# Reading a nanobody's interface with a bacterial zinc finger

The starting design is a nanobody against a bacterial protein known as a transcription factor zinc-finger domain-containing protein.

Target sequence: MNKRMKMCPACQQGYLYHSKPKYLHDEIILCDECDAVWLKGMNIFYGEYEKDFYSYVPFMESQGITSECIWEGDLFDHPYYEDENSNDMD

Starting nanobody: EVQLLESGGGLVQPGGSLRLSCAASGFIISISTMSWVRQAPGKGPEWVSGILGLSGYTYYADSVKGRFTISRDNSKNTLYLQMNSLRAEDTAVYYCARGFPFGRGLNFKYRGQGTLVTVSS

A model of the two together, with the target as the first chain:
Amino acid sequence: MNKRMKMCPACQQGYLYHSKPKYLHDEIILCDECDAVWLKGMNIFYGEYEKDFYSYVPFMESQGITSECIWEGDLFDHPYYEDENSNDMD
Amino acid sequence: EVQLLESGGGLVQPGGSLRLSCAASGFIISISTMSWVRQAPGKGPEWVSGILGLSGYTYYADSVKGRFTISRDNSKNTLYLQMNSLRAEDTAVYYCARGFPFGRGLNFKYRGQGTLVTVSS
């Protein structure tokens, strides 16, 4: 089964990862080339800032996580793949 | 093709200043997270400073905070490192690199050939 990593729609240079910052309760989706962030359940596209996606540091600060604590954890824990569409061609 | 070319290194006295440049081609620097990494003779690589792609947020290693400033010029697709109050311990080859320094260590897929900074009397 070929899985394709999801290219970041914001920068079109990097790929998306499931991210597990140490002090954040929920996982987020983070680009490995730019600082674009999507939350679970969001539609993943390059839309309006602070409505359809976020920026990593401002987002973490909005959650009360500051200073060196922002960088702790498995920021690129595992790839975010294209969903079943890569294997469900009819 | 992604290419990075560092320049601006040289010999400088302690307390002096230098500005390093990193010309990028093959990608848009203004939306890319970029880093400066240095390697002193006989030592492993050390991350120096970074700038996040979309936000432009800058951050620094404690050893250079307040002395070094990372910036970029989007019209020239170029990354800069302004180095002030230089010390002998800043002597190193300086590399620019594309990507986050955390999560993959300092093994950047894309980095330049480096530019030598020597701080000596």

All structures and binding effects here are predicted by computer, not measured at the bench. Residues are numbered sequentially along each chain, without an antibody numbering scheme.

All three binding loops meet the target. In CDR1, F27 and S32 contact target Q13, I31 rests on target C11, and T33 hydrogen-bonds to the backbone of target E33. In CDR2, L52, L54 and S55 gather around target D35, while Y57 and Y59 lean on the target's helical residues V57 and W71. In CDR3, R98 forms a salt bridge with target E33, and F100 and F102 reach target F76 and W71.

Each round mutates the best design so far, called the parent. Mutations are always in the binder.

## Round 1: L54T, S55T, Y59L

Together, L54T, S55T and Y59L leave predicted affinity about level. Binder T54 gives up packing against target C34, A36 and F53 but adds a hydrogen bond to target D35. Binder T55 trades its D35 bond for contact with target Y49, and binder L59 picks up target V57. Gains and losses may cancel, and the parent stays.

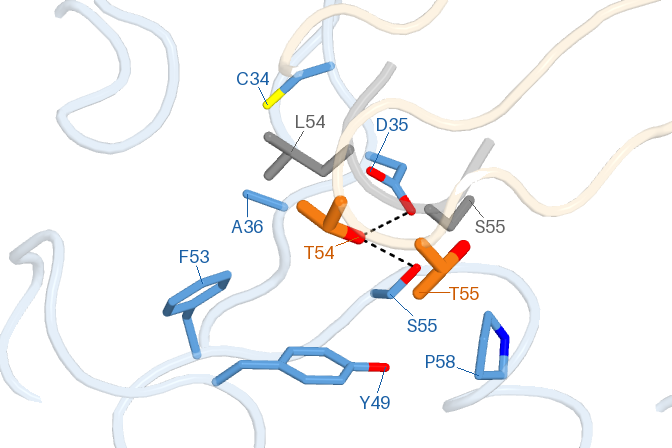
L54T and S55T near target D35, Y49 and F53, with old side chains gray, new ones orange and target residues blue. In every panel, a dashed line is a polar contact in that particular model; a bond that most other predictions lack is treated as absent in the text.

## Round 2: L52M

L52M makes little difference to the prediction and is not kept. Methionine lies against target D35 and V57 just as leucine does, suggesting that a similarly sized hydrophobic side chain can do the same job.

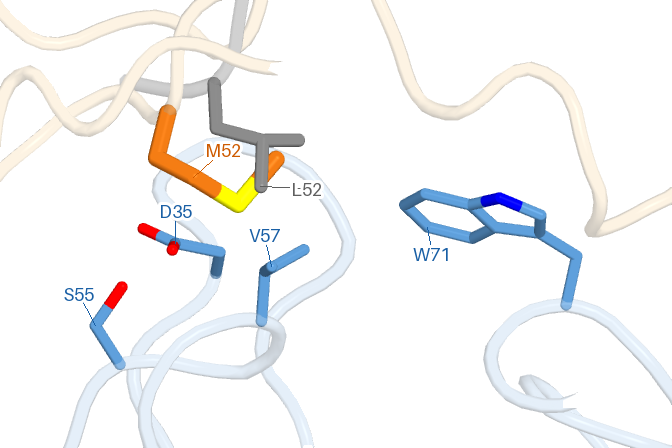
L52M beside target D35, V57 and W71.

## Round 3: T33N

With T33N, predicted affinity rises sharply. Threonine hydrogen-bonds only to the backbone of target E33, whereas asparagine also bonds to the backbone of target C34 and D35 and nestles against both. Its amide can donate and accept hydrogen bonds, which probably suits this loop's exposed peptide groups. Binder F100 also gains contact with target L30 and Y56. N33 carries forward.

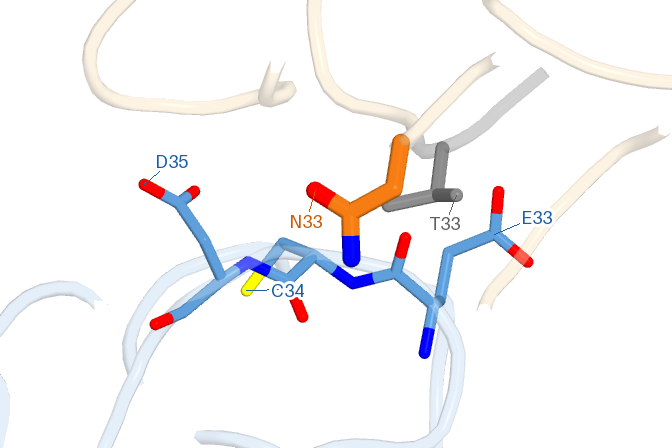
T33N alongside target E33, C34 and D35.

## Round 4: S32A, L52G, L54F

The combination of S32A, L52G and L54F comes out far behind in the prediction. Alanine loses the hydrogen bond to target Q13, and glycine leaves target V57 and only grazes D35. Phenylalanine reaches target A10, Y46 and F53, but the combined result hides whether that is useful. The set is discarded.

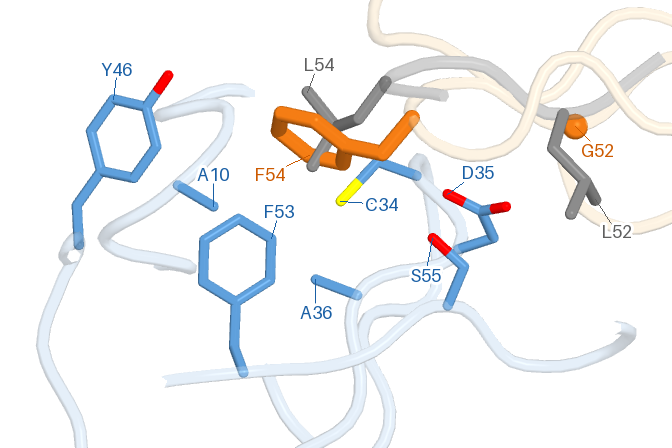
L54F and L52G among target A10, D35, Y46 and F53.

## Round 5: L54H, S55H, F100L

L54H, S55H and F100L produce a large predicted loss. Neither histidine retains its predecessor's hydrogen bond to target D35. Binder F100 touches target L30, D35, Y56, W71 and F76 in the parent, while the smaller leucine holds only W71. Either loop could be responsible.

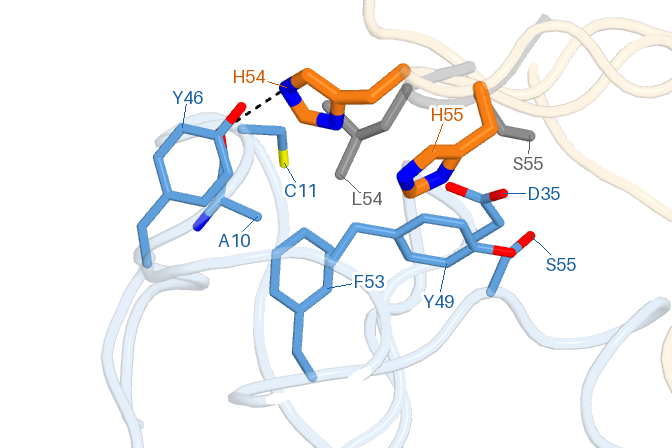
L54H and S55H near target D35, Y46, Y49 and F53.

## Round 6: Y59E

Y59E comes out ahead in the prediction and joins the parent. The local contacts do not explain why: tyrosine's packing against target V57 and W71 disappears, and glutamate sits near the similarly charged target E68. However, the nanobody also shifts, bringing binder Y57 onto target W71 and letting binder R98 hydrogen-bond to target Q13. The benefit may lie in that repositioning.

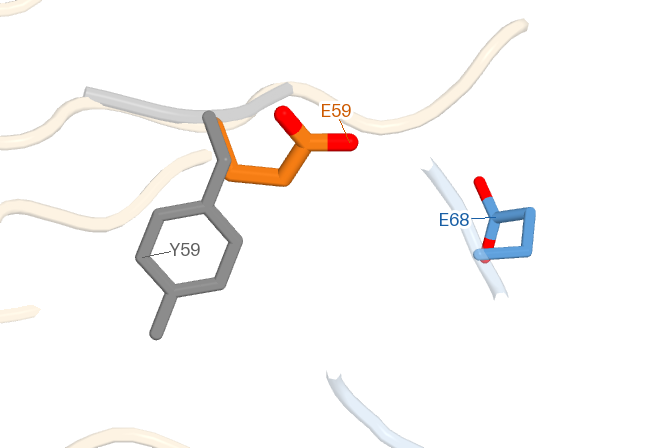
Y59E near target E68, with the old binder laid onto the new pose.

## Round 7: I31R, F102R, N107F

The modelled interaction gets weaker with I31R, F102R and N107F. Binder R31 adds a hydrogen bond to the backbone of target C11, and position 107 makes no lasting contact either way. Binder F102 lies among target Y56, W71, L75 and F76, but arginine keeps only W71. Putting a charge on that hydrophobic patch is a plausible cost, though binder S32 and R98 also lose their bonds to target Q13.

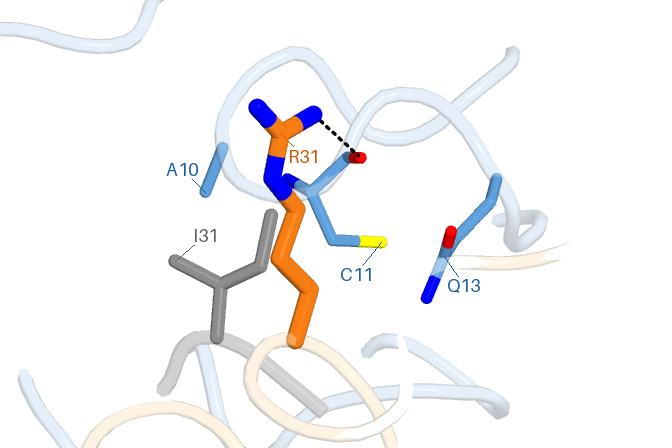
I31R beside target A10, C11 and Q13.

## Round 8: L52R

L52R is expected to hurt badly. Leucine rests against target D35, so a positive charge might seem a natural partner, yet the arginine variant cannot be placed reliably on the target. The long side chain may not fit, but there are no dependable contacts to confirm this.

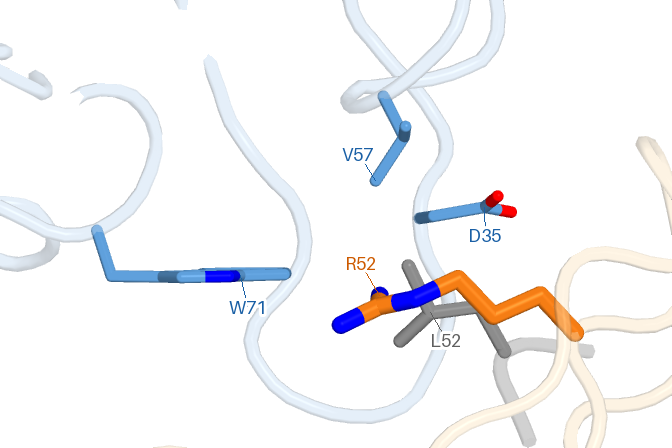
L52R with target D35, V57 and W71.

## Round 9: L52G, L54F, N107R

Predicted affinity falls steeply with L52G, L54F and N107R. Phenylalanine reaches target Y46, Y49 and F53, glycine all but loses target D35, and arginine finds no steady partner. The binder shifts, and its F102 leaves target L75 and F76. As in round 4, L52G and L54F arrive together, so their effects cannot be separated.

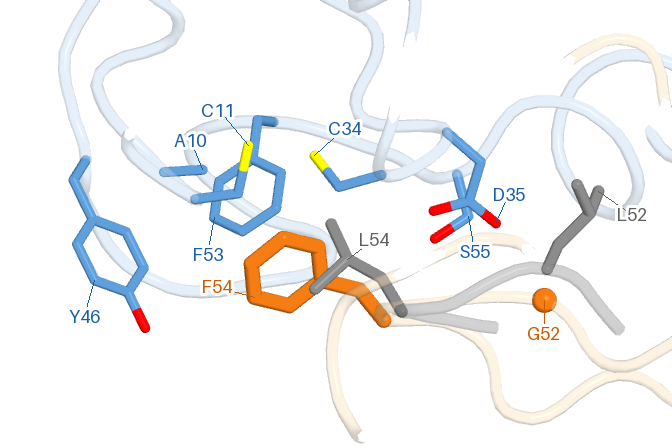
L54F and L52G near target C34, D35, Y46 and F53.

## Round 10: S32H

S32H makes the modelled interaction much weaker. Serine's hydrogen bond to target Q13 gives way to a ring pressed against target C11, Q13 and E33. Touching more residues does not compensate, perhaps because this spot suits a small hydrogen-bonding group.

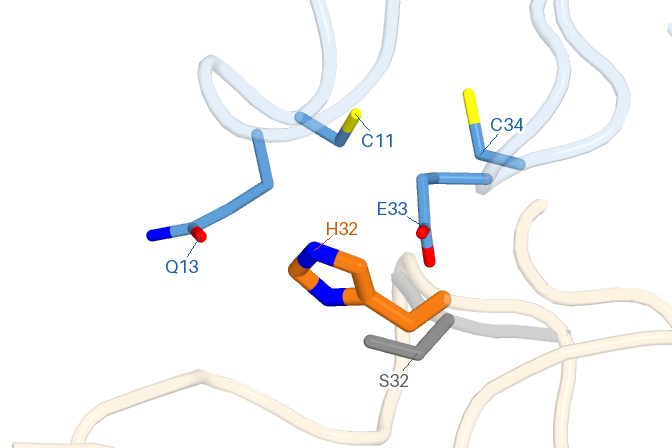
S32H among target C11, Q13 and E33.

## Round 11: I31L, L52G, T58I

I31L, L52G and T58I land far behind the parent in the prediction. Binder L31 still touches target C11, and position 58 has no stable contact before or after. Glycine loses target D35, the pose moves, and binder L54 lets go of D35 too. Every set containing L52G has fared badly, making the missing side chain a likely cause, although it is never tested alone.

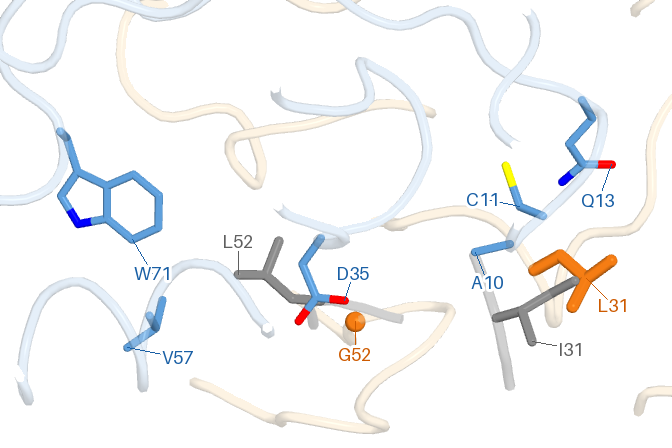
I31L and L52G with target C11, D35 and V57.

## Round 12: R98N

R98N brings a large predicted loss. Arginine both contacts target Q13 and forms a salt bridge with target E33. The shorter, neutral asparagine manages only a hydrogen bond to E33, so reach and charge probably both matter.

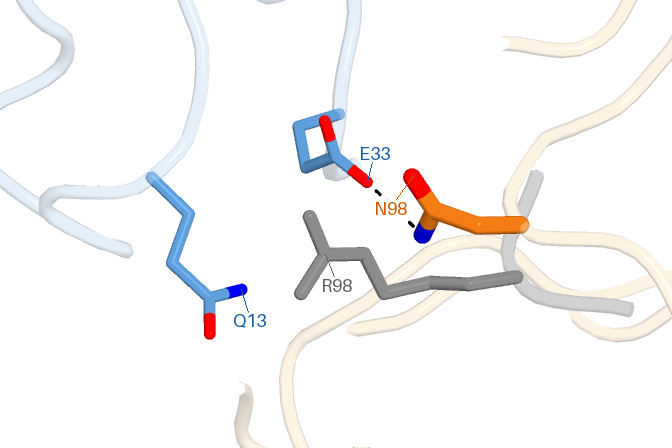
R98N beside target Q13 and E33.

## Round 13: L52D

With L52D, predicted affinity falls sharply. Where leucine lay against target D35, aspartate would put one negative charge beside another. Repulsion is a reasonable guess, but the variant's binding position is too uncertain to tell.

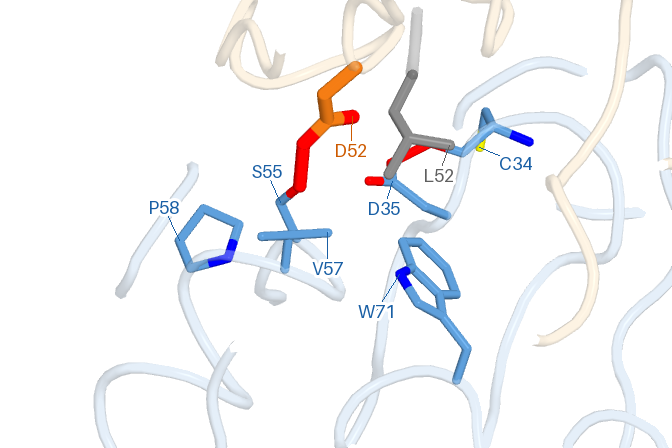
L52D near target D35, V57 and P58.

## Round 14: S55R

S55R is expected to hurt considerably. Serine hydrogen-bonds to target D35 through both backbone and side chain. Arginine instead lies against target Y49 and the target's own S55, while binder L54 loses packing against target C34 and D35. Threonine gave up a D35 bond in round 1 without an overall penalty, so bulk may be the greater problem.

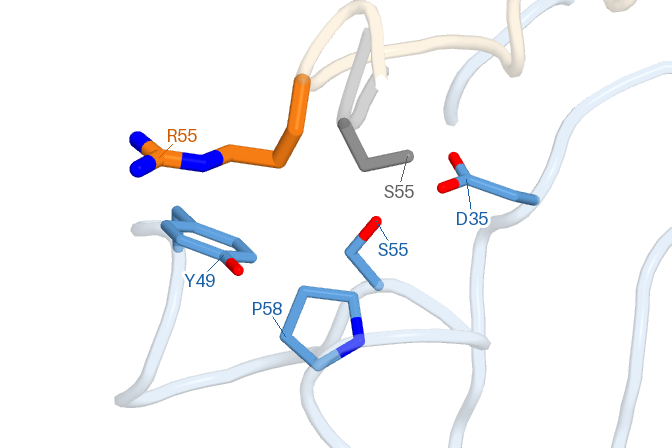
S55R among target D35, Y49, S55 and P58.

## Round 15: I29F, I31R, L54F

The modelled interaction gets stronger with I29F, I31R and L54F, and all three carry forward. Position 29 has no consistent target contact. Binder R31 keeps target C11 and adds hydrogen bonds to target Y46 and the A10 backbone. Binder F54 retains its backbone bond to target D35 while spreading onto target A10, Y46, Y49 and F53, a largely aromatic surface suited to its ring.

No single mutation can take the credit. I31R and L54F both appeared in losing sets, which suggests that their companions there were costly.

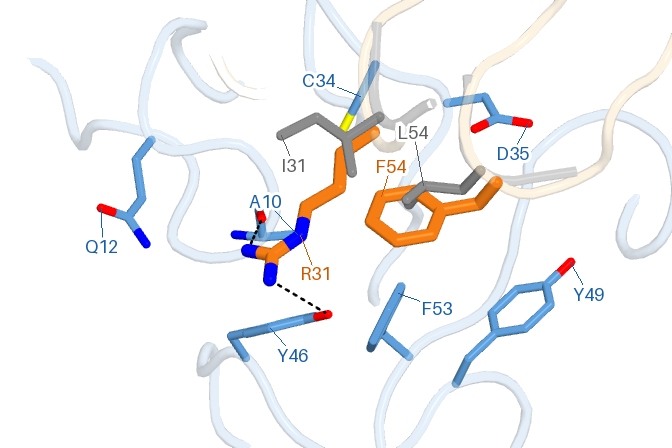
L54F and I31R near target A10, Y46, Y49 and F53.

## Round 16: F54K

F54K comes out far behind in the prediction. Lysine preserves the backbone bond to target D35, but of the ring's packing partners it keeps only target Y49. A flexible, charged chain seems a poor cover for this broad surface.

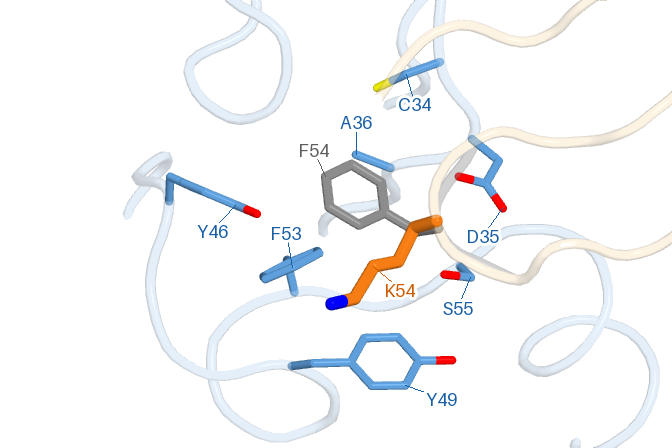
F54K beside target D35, Y46, Y49 and F53.

## Round 17: N33I

Predicted affinity falls with N33I. Isoleucine keeps the main-chain bond to target E33 and lies along the loop, but it cannot replace the amide's bonds to the backbone of target C34 and D35. Binder S55 also loses a bond to target D35. Packing alone appears to be an incomplete substitute.

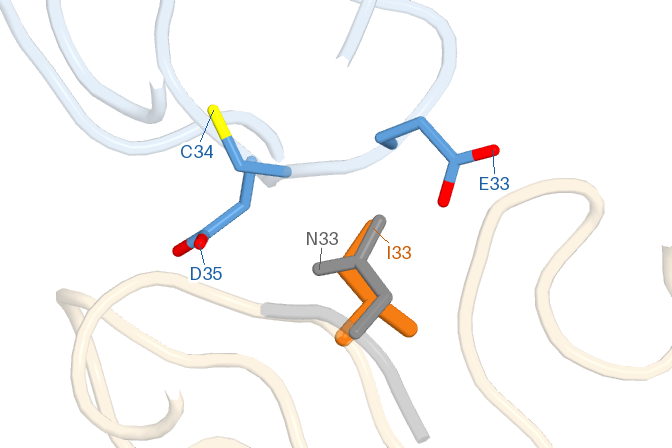
N33I alongside target E33, C34 and D35.

## Round 18: N33K

N33K gives a large predicted loss. Lysine still touches target E33 and C34 but loses asparagine's hydrogen bonds, including the main-chain one that isoleucine preserved, which may explain the steeper drop. Despite the acidic neighbors, no salt bridge forms.

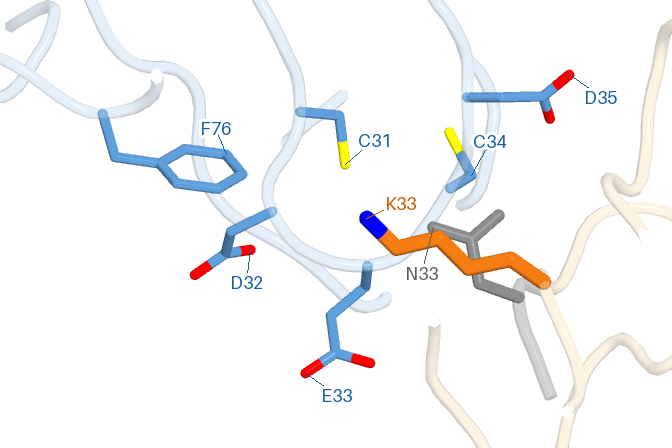
N33K near target D32, E33, C34 and D35.

## Round 19: I28T

I28T weakens the modelled interaction, so the parent stays. Isoleucine only brushes target C11, Q12 and Q13, while threonine gains a backbone hydrogen bond to Q13. These contacts do not account for the loss.

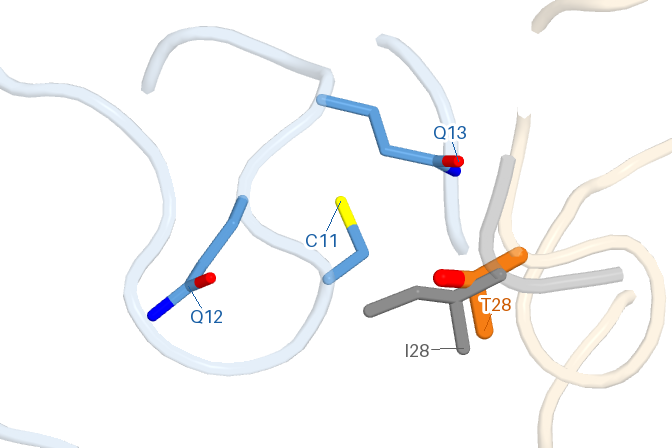
I28T beside target C11, Q12 and Q13.

## The final design

The best design is the one from round 15, carrying I29F, I31R, T33N, L54F and Y59E. It comes out far ahead of the start in the prediction, and its interface is modelled with confidence.

Final sequence: EVQLLESGGGLVQPGGSLRLSCAASGFIFSRSNMSWVRQAPGKGPEWVSGILGFSGYTEYADSVKGRFTISRDNSKNTLYLQMNSLRAEDTAVYYCARGFPFGRGLNFKYRGQGTLVTVSS

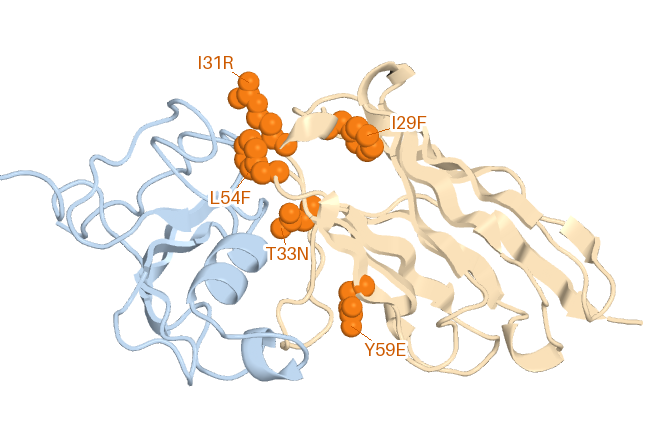
The final complex, with the target pale blue, the binder pale orange and side chains that differ from the start as orange spheres.

## What this target wants

Above all, the predictions favor a close fit to the target's E33–C34–D35 loop. Asparagine at binder position 33 has the clearest support, bonding to the loop's backbone. Around it, the preferred binder residues are arginine at 98 for target E33, serine at 32 for target Q13, leucine or methionine at 52, and a small side chain such as serine at 55.

They also favor covering two aromatic patches. Binder F54 meets target Y46, Y49 and F53, with binder R31 alongside, while binder F100 and F102 cover the area around target W71. Apart from F54K, the evidence for these positions comes from combined mutations. Glutamate at binder position 59 and isoleucine at 28 are preferred too, for less clear reasons.

The predictions argue against charge or glycine at binder position 52, bulk at 32 or 55, lysine at 33 or 54, and losing R98 or, less certainly, the CDR3 rings. Although the target loop is acidic, simply adding positive charge near it is not expected to help: shape and well-placed hydrogen bonds appear to count for more.